Biochemist: The target is a MoaD/ThiS family protein from Anaerotruncus colihominis: MGTDCNVTLRASCANQPDELHVYSRQVAKGILLLELLKRLALEEPFVQEFLFNPAEGRLYPYHLLIWKDRMLLPRELDQFIIMQPELELKIVPFVSGG

The starting nanobody, numbered sequentially along its chain, is: QVQLVESGGGLVQAGGSLRLSCTASGRTSSIVLVAWFRQAPGKEREFLATVLWSNGMTYYMDSVKGRFTISRDKGKNTVYLQMDSLKPEDTAVYYCTAVVYDGTWTEYWGQGTQVTVSS

A model of the two together, with the target as the first chain:
Amino acid sequence: MGTDCNVTLRASCANQPDELHVYSRQVAKGILLLELLKRLALEEPFVQEFLFNPAEGRLYPYHLLIWKDRMLLPRELDQFIIMQPELELKIVPFVSGG
Amino acid sequence: QVQLVESGGGLVQAGGSLRLSCTASGRTSSIVLVAWFRQAPGKEREFLATVLWSNGMTYYMDSVKGRFTISRDKGKNTVYLQMDSLKPEDTAVYYCTAVVYDGTWTEYWGQGTQVTVSS
Repeated sequence: MGTDCNVTLRASCANQPDELHVYSRQVAKGILLLELLKRLALEEPFVQEFLFNPAEGRLYPYHLLIWKDRMLLPRELDQFIIMQPELELKIVPFVSGG
Repeated sequence: QVQLVESGGGLVQAGGSLRLSCTASGRTSSIVLVAWFRQAPGKEREFLATVLWSNGMTYYMDSVKGRFTISRDKGKNTVYLQMDSLKPEDTAVYYCTAVVYDGTWTEYWGQGTQVTVSS
């Protein structure tokens, strides 16, 4: 049935910027992005430790959440409703400007 | 409350350069980051680059990496976007935004500055 969404999250953290971590989940259409990220943190120790703090409902410092050509703001996590059949997201770290 | 004013836009020939400024006023001590976006007619707003206010760390989208440089001057409460090697497809209204945390997350937007790149 066409009521599920496939979400792929590609993530790098500041501690290991050359390592790409890829997570894929099938979720019901209409769930909040915040709920997906909390679920991932509960299921994936790397996410909970380095990327997303489920207790505070936000990314750890020095990380950005990118969707296509948009930077998703911290307050958008509980406003972003997952409706796309295929959703790709990136978590990327800030880098030193030099 | 934070107010943002963009400036530095204008008409420029392809291959040319412009430097945009975004000056913040008001309660600027709670700014976490400042970002540049652009919006061309009929298109959605596109994130370009951001800088962390506290330490100057940056992130660039691939579409502008190598051509655009974001920086900030805390003494002037100003963020810059240096745009080099401009192309007609860079034509857009450019916006800055400040993301603020003071117990809640808030974002403030400037009114934008037009950049037009002629072929």

Structural biologist: All structures and binding effects here are predictions; none of these binders has been made or tested.

Biochemist: How does Leu52Ile/Gly56Asn/Tyr59His/Glu107Asp alter the nanobody's recognition of the target?

Structural biologist: Predicted recognition improves, making this the template, the design that further mutations build on. In CDR2, His59 keeps tyrosine's packing against target Leu64 and Val92 and adds a hydrogen bond to the Pro93 backbone. Ile52 still meets target Tyr62 and Phe94, while position 56 still only grazes Gly97. In CDR3, Asp107 preserves the salt bridge to target Arg75. Binder Phe37, Phe47 and Val99 also gain packing, so no single mutation can take the credit.

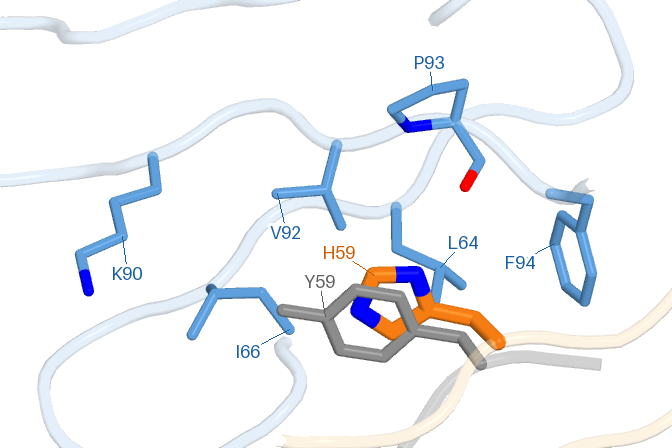
Tyr59His near target Leu64, Val92 and Pro93, with the old side chain gray, the new one orange and target residues blue. The close-ups each come from a single predicted structure, whose polar contacts are dashed; the text counts only contacts that most of the models share.

Biochemist: Does Thr50Lys/Ile52Val/Asn56Tyr/Thr58Val, all in CDR2, make it a weaker binder?

Structural biologist: Yes, far weaker in the prediction, with no reliable docking. In the template, Thr50 and Ile52 rest against target Phe94, and Thr58 pairs backbones with Val95. A charged lysine may suit that hydrophobic surface poorly, though the mutations cannot be separated.

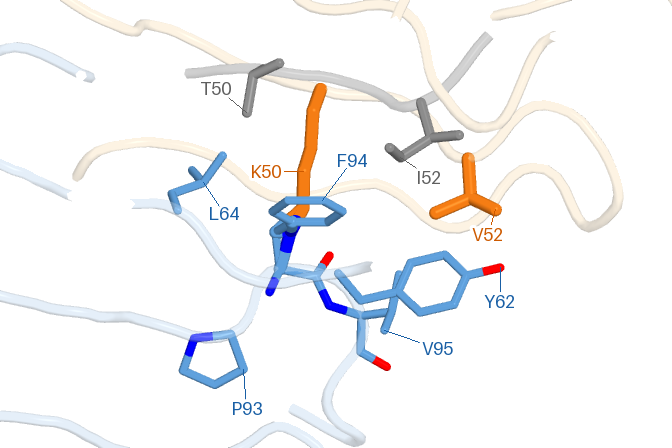
Thr50Lys and Ile52Val near target Tyr62 and Phe94.

Biochemist: What happens to binding with Thr50Leu alone?

Structural biologist: Predicted binding gets much weaker, and the complex becomes uncertain. Leucine might seem a natural partner for target Phe94, but it is larger than threonine and branches differently. I infer that space here is tight, which would also fit the lysine variant.

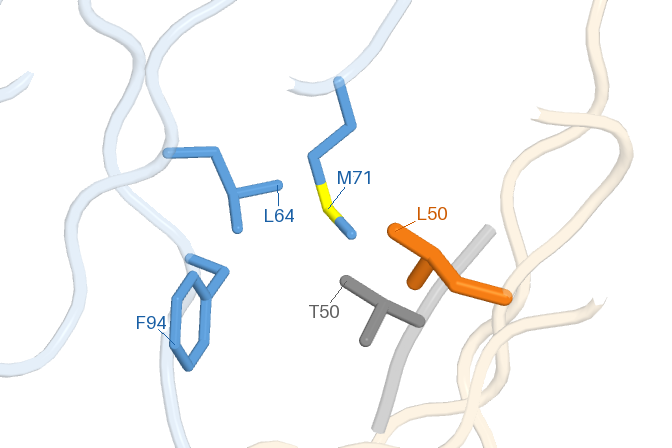
Thr50Leu beside target Leu64, Met71 and Phe94.

Biochemist: Tell me what Met57Leu/Thr58Met/His59Ser/Asp107Trp does to affinity.

Structural biologist: It lowers predicted affinity sharply, leaving no dependable binding mode. The mutations disturb the CDR2 stretch lying along target Val92 to Val95 and remove the CDR3 charge that pairs with Arg75. Either could be responsible.

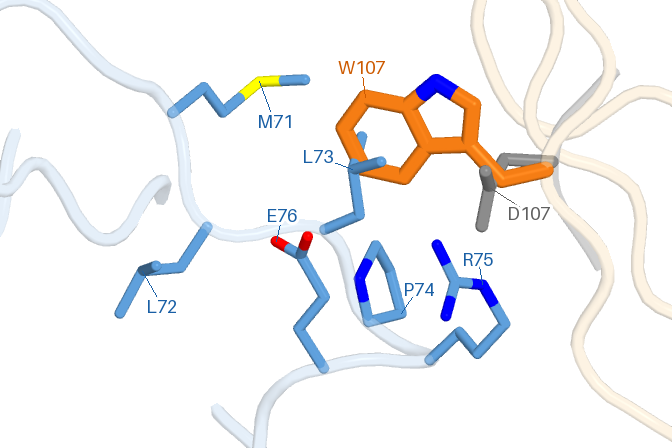
Asp107Trp near target Leu73 and Arg75, overlaid on the template's pose.

Biochemist: How should Asn55Lys, in CDR2, rank against the template?

Structural biologist: About level in predicted binding, so Asn55 stays. Asparagine only brushes target Tyr62, whereas lysine packs against it and forms a hydrogen bond. Extra contact evidently need not bring a benefit.

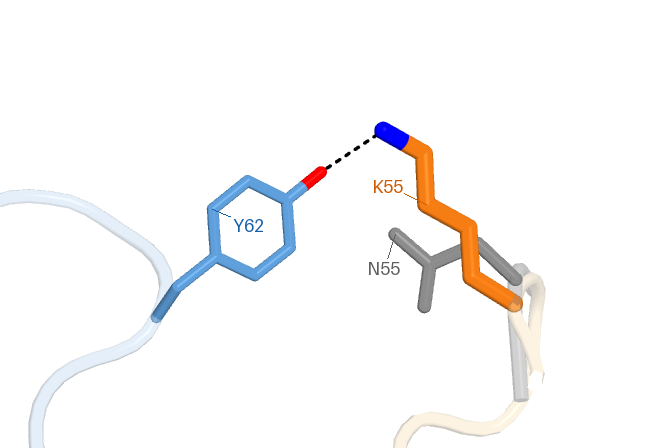
Asn55Lys beside target Tyr62.

Biochemist: Would you label Ile52Ala/Met57Asp/His59Tyr/Trp105Gln a gain, a loss or neutral?

Structural biologist: Neutral for predicted binding, and the template stands. Ala52 still touches target Tyr62 and Phe94. Asp57 keeps target Phe94 and Val95 but trades Tyr62 for Ser96. Tyr59 loses the hydrogen bond to target Pro93, and Gln105, in CDR3, lets go of Pro74. Meanwhile binder Thr50 reaches Leu64, Ser54 hydrogen-bonds to Tyr62 and Tyr101 covers Pro74, which may compensate.

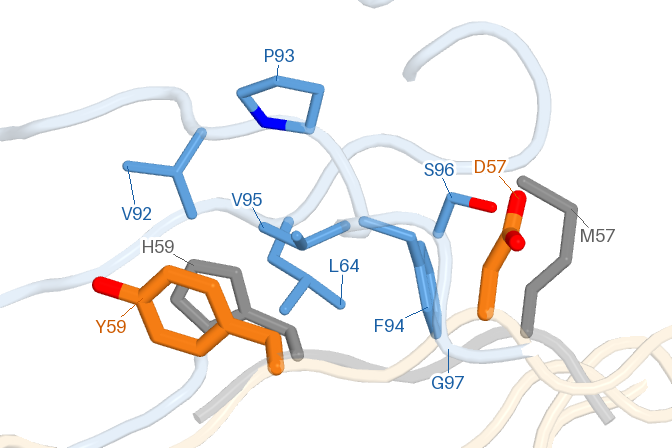
Met57Asp and His59Tyr along target Val92 to Ser96.

Biochemist: How does Asp107Phe affect recognition?

Structural biologist: Modelled recognition worsens greatly, with no convincing placement on the target. Aspartate packs against target Leu73 and pairs with Arg75. Phenylalanine cannot form that salt bridge, though its bulk could also be at fault.

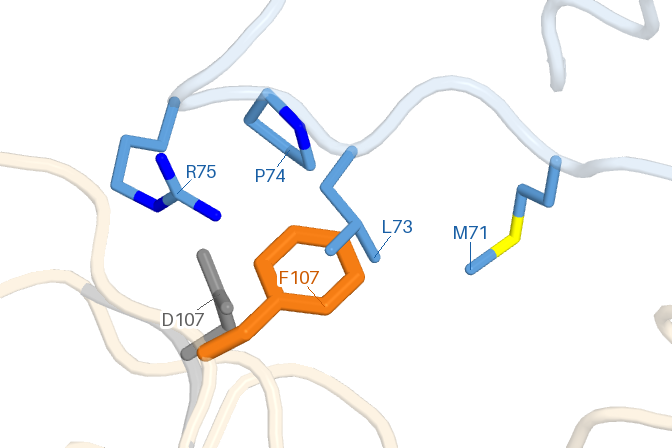
Asp107Phe near target Leu73 and Arg75, superimposed on the template's pose.

Biochemist: Is Asn55Tyr a weaker binder?

Structural biologist: Yes, it is predicted to be weaker. Tyrosine packs against target Tyr62, which asparagine hardly reaches, so the contacts don't explain the loss. Perhaps a rigid ring fits this loop less well than a flexible lysine.

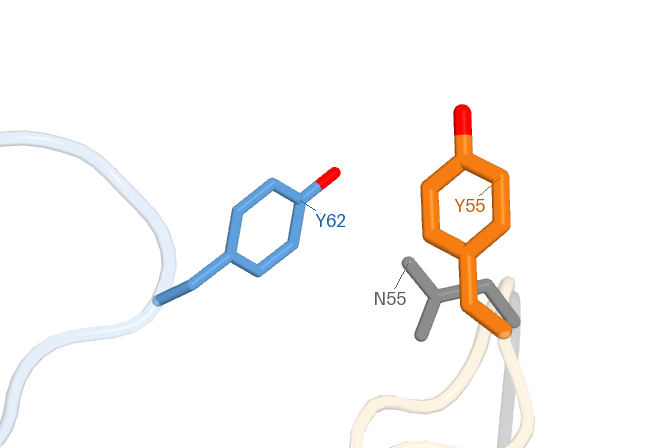
Asn55Tyr next to target Tyr62.

Biochemist: What if we go with Leu33Met, in CDR1?

Structural biologist: Predicted binding improves, and this becomes the template. Leucine only skims target Met71 and Phe94, while methionine packs against Leu64 and Met71. Its longer, unbranched side chain probably reaches further into this hydrophobic patch.

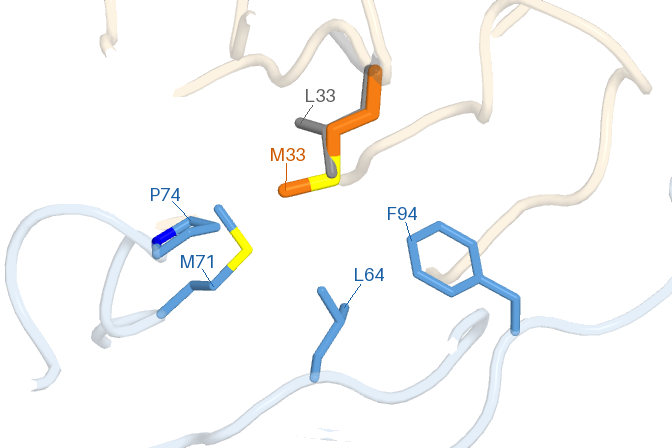
Leu33Met among target Leu64, Met71 and Phe94.

Biochemist: Tell me what Asp107Ala does to affinity.

Structural biologist: Computed affinity falls steeply, and no clear complex emerges. Alanine removes the carboxylate facing target Arg75 without adding bulk. Since small and large uncharged residues both fare badly, while glutamate and aspartate both make the salt bridge, the negative charge is probably what matters.

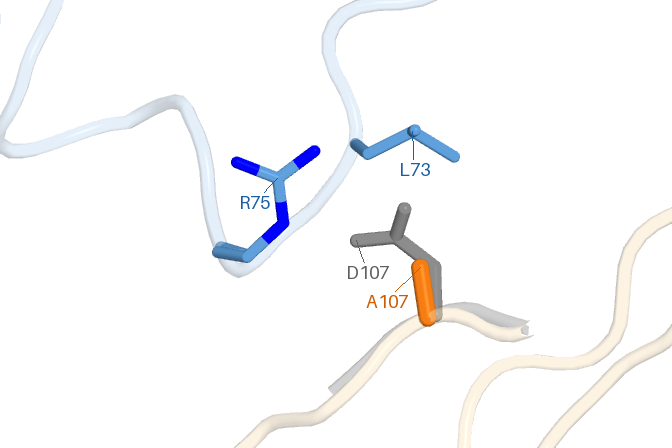
Asp107Ala by target Leu73 and Arg75, placed on the template's pose.

Biochemist: Where does Met33Pro/Asn55Asp/Val99Pro/Asp107Ala rank?

Structural biologist: Far below the template in predicted binding, without a trustworthy docking. Prolines replace Met33 and CDR3's Val99, which packs against target Pro74, and may distort the backbone. Asn55, which hydrogen-bonds to target Tyr62 in the current template, changes too. But Asp107Ala is enough for a large loss, so we learn little about the others.

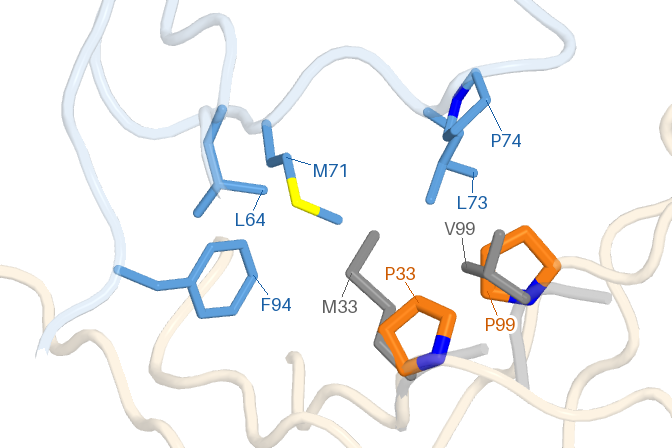
Met33Pro and Val99Pro near target Leu64, Met71 and Pro74, overlaid on the template's pose.

Biochemist: Gain, loss or neutral for Ala35Pro/Asn55Arg/His59Val/Asp107Ala?

Structural biologist: A large predicted loss, with the binding mode unresolved. CDR1's Ala35 has only marginal contact with target Met71, and valine at 59 cannot make histidine's hydrogen bond to Pro93. Again, losing the salt bridge could account for everything.

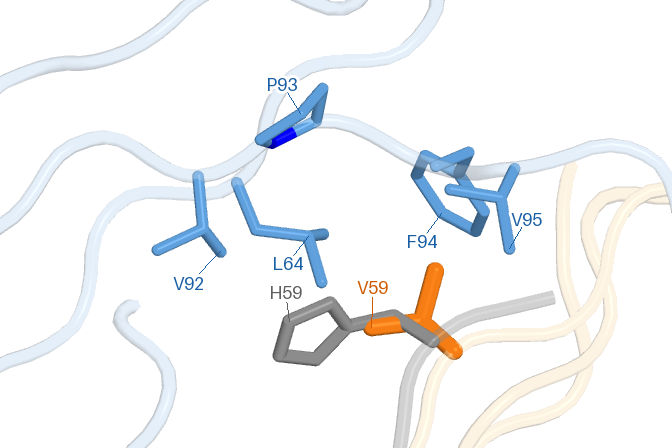
His59Val near target Leu64, Val92 and Pro93, superimposed on the template's pose.

Biochemist: How does Thr58Arg/His59Arg/Tyr101Pro/Asp107Ile change recognition?

Structural biologist: Predicted recognition is much worse, and the nanobody finds no settled position. CDR3's Tyr101 has no persistent target contact in the template, but the arginines bring charge beside the target's hydrophobic Val92 to Val95 stretch. Isoleucine also removes the partner for target Arg75, a likely cause, though not isolated here.

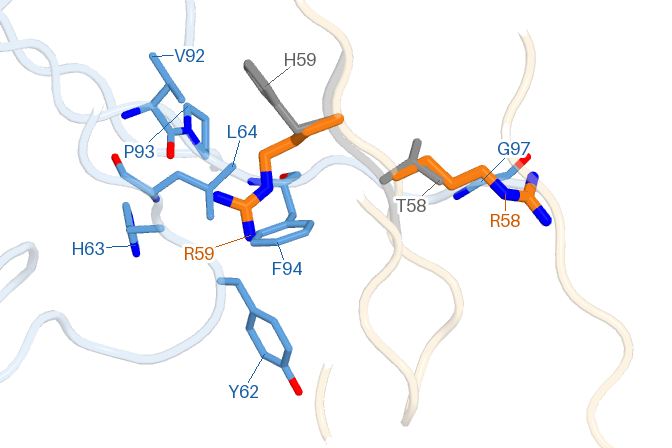
Thr58Arg and His59Arg near target Leu64, Val92 and Pro93, placed on the template's pose.

Biochemist: Does His59Trp weaken binding?

Structural biologist: Yes, the prediction is weaker. Tryptophan keeps the packing against target Leu64 and Val92, and binder Thr50 gains contact with Leu64, but the hydrogen bond to Pro93 disappears. That bond may help, though Tyr59 lacks it in an otherwise altered variant that holds level, so tryptophan's size may matter too.

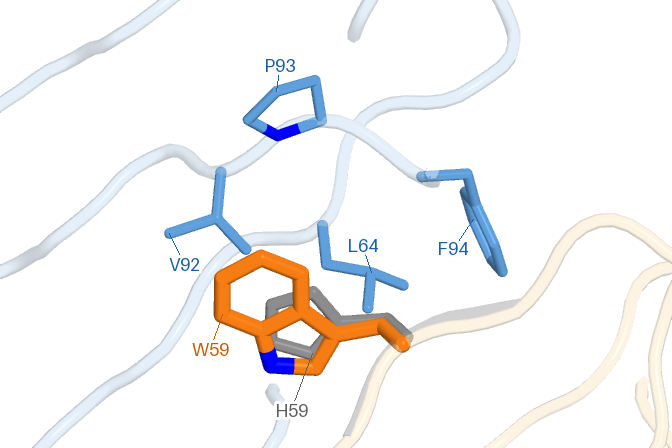
His59Trp against target Leu64, Val92 and Pro93.

Biochemist: What happens with Asn55Glu?

Structural biologist: Predicted binding is roughly unchanged, so the template stays. Glutamate keeps the hydrogen bond to target Tyr62 and adds packing, while binder Met57 gains contact with Ser96. With lysine also neutral, charge seems unimportant here.

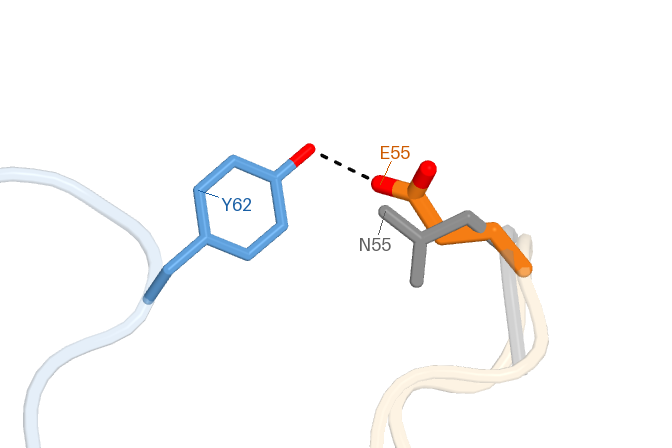
Asn55Glu beside target Tyr62.

Biochemist: And what does Met57Gln do to affinity?

Structural biologist: It greatly lowers expected affinity, and the docking becomes unreliable. Methionine lies against target Tyr62, Phe94 and Val95, and glutamine is similar in length but polar. Yet aspartate is tolerated here alongside other mutations, so polarity alone cannot explain it; the neighboring residues may matter.

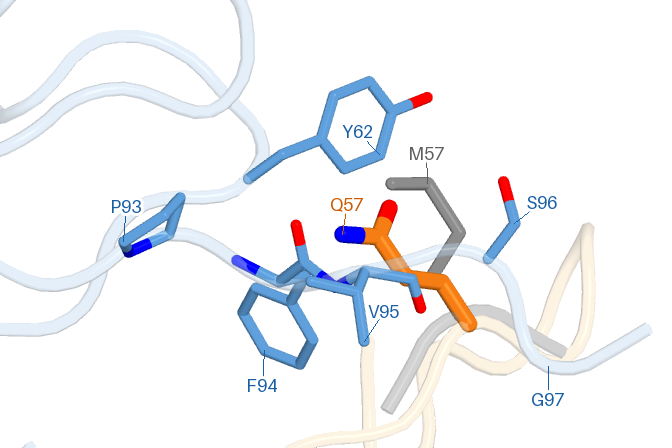
Met57Gln near target Tyr62, Phe94 and Val95, overlaid on the template's pose.

Biochemist: Which design is best overall?

Structural biologist: The one carrying Leu33Met/Leu52Ile/Gly56Asn/Tyr59His/Glu107Asp, with a confidently modelled interface and far better predicted binding than the start: QVQLVESGGGLVQAGGSLRLSCTASGRTSSIVMVAWFRQAPGKEREFLATVIWSNNMTHYMDSVKGRFTISRDKGKNTVYLQMDSLKPEDTAVYYCTAVVYDGTWTDYWGQGTQVTVSS

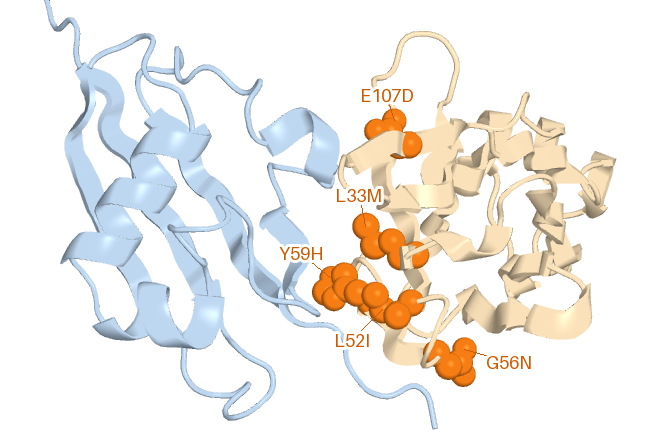
The final complex, target pale blue and binder pale orange, with side chains that differ from the start as orange spheres.

Biochemist: So what does this target want from a binder?

Structural biologist: The predictions favor an acidic residue at binder position 107, facing target Arg75, and closely fitted packing over the target's hydrophobic face. That means flexible Met33 against Leu64 and Met71, compact Thr50 against Phe94, and Ile52 and Met57 against Tyr62 and Phe94. His59 suits target Leu64 and Val92 while hydrogen-bonding to the Pro93 backbone.

The modelled interface also uses binder Thr58 and framework Phe47 for backbone hydrogen bonds to target Val95 and Asp69, respectively. Binder Phe47 and Met61 cover target Ile66, and Val99 and Trp105 cover Pro74, though none of these is probed alone. Binder position 55 accepts asparagine, lysine or glutamate. The predictions disfavor uncharged residues at 107, larger side chains at 50, tyrosine at 55, tryptophan at 59 and a lone switch to glutamine at 57.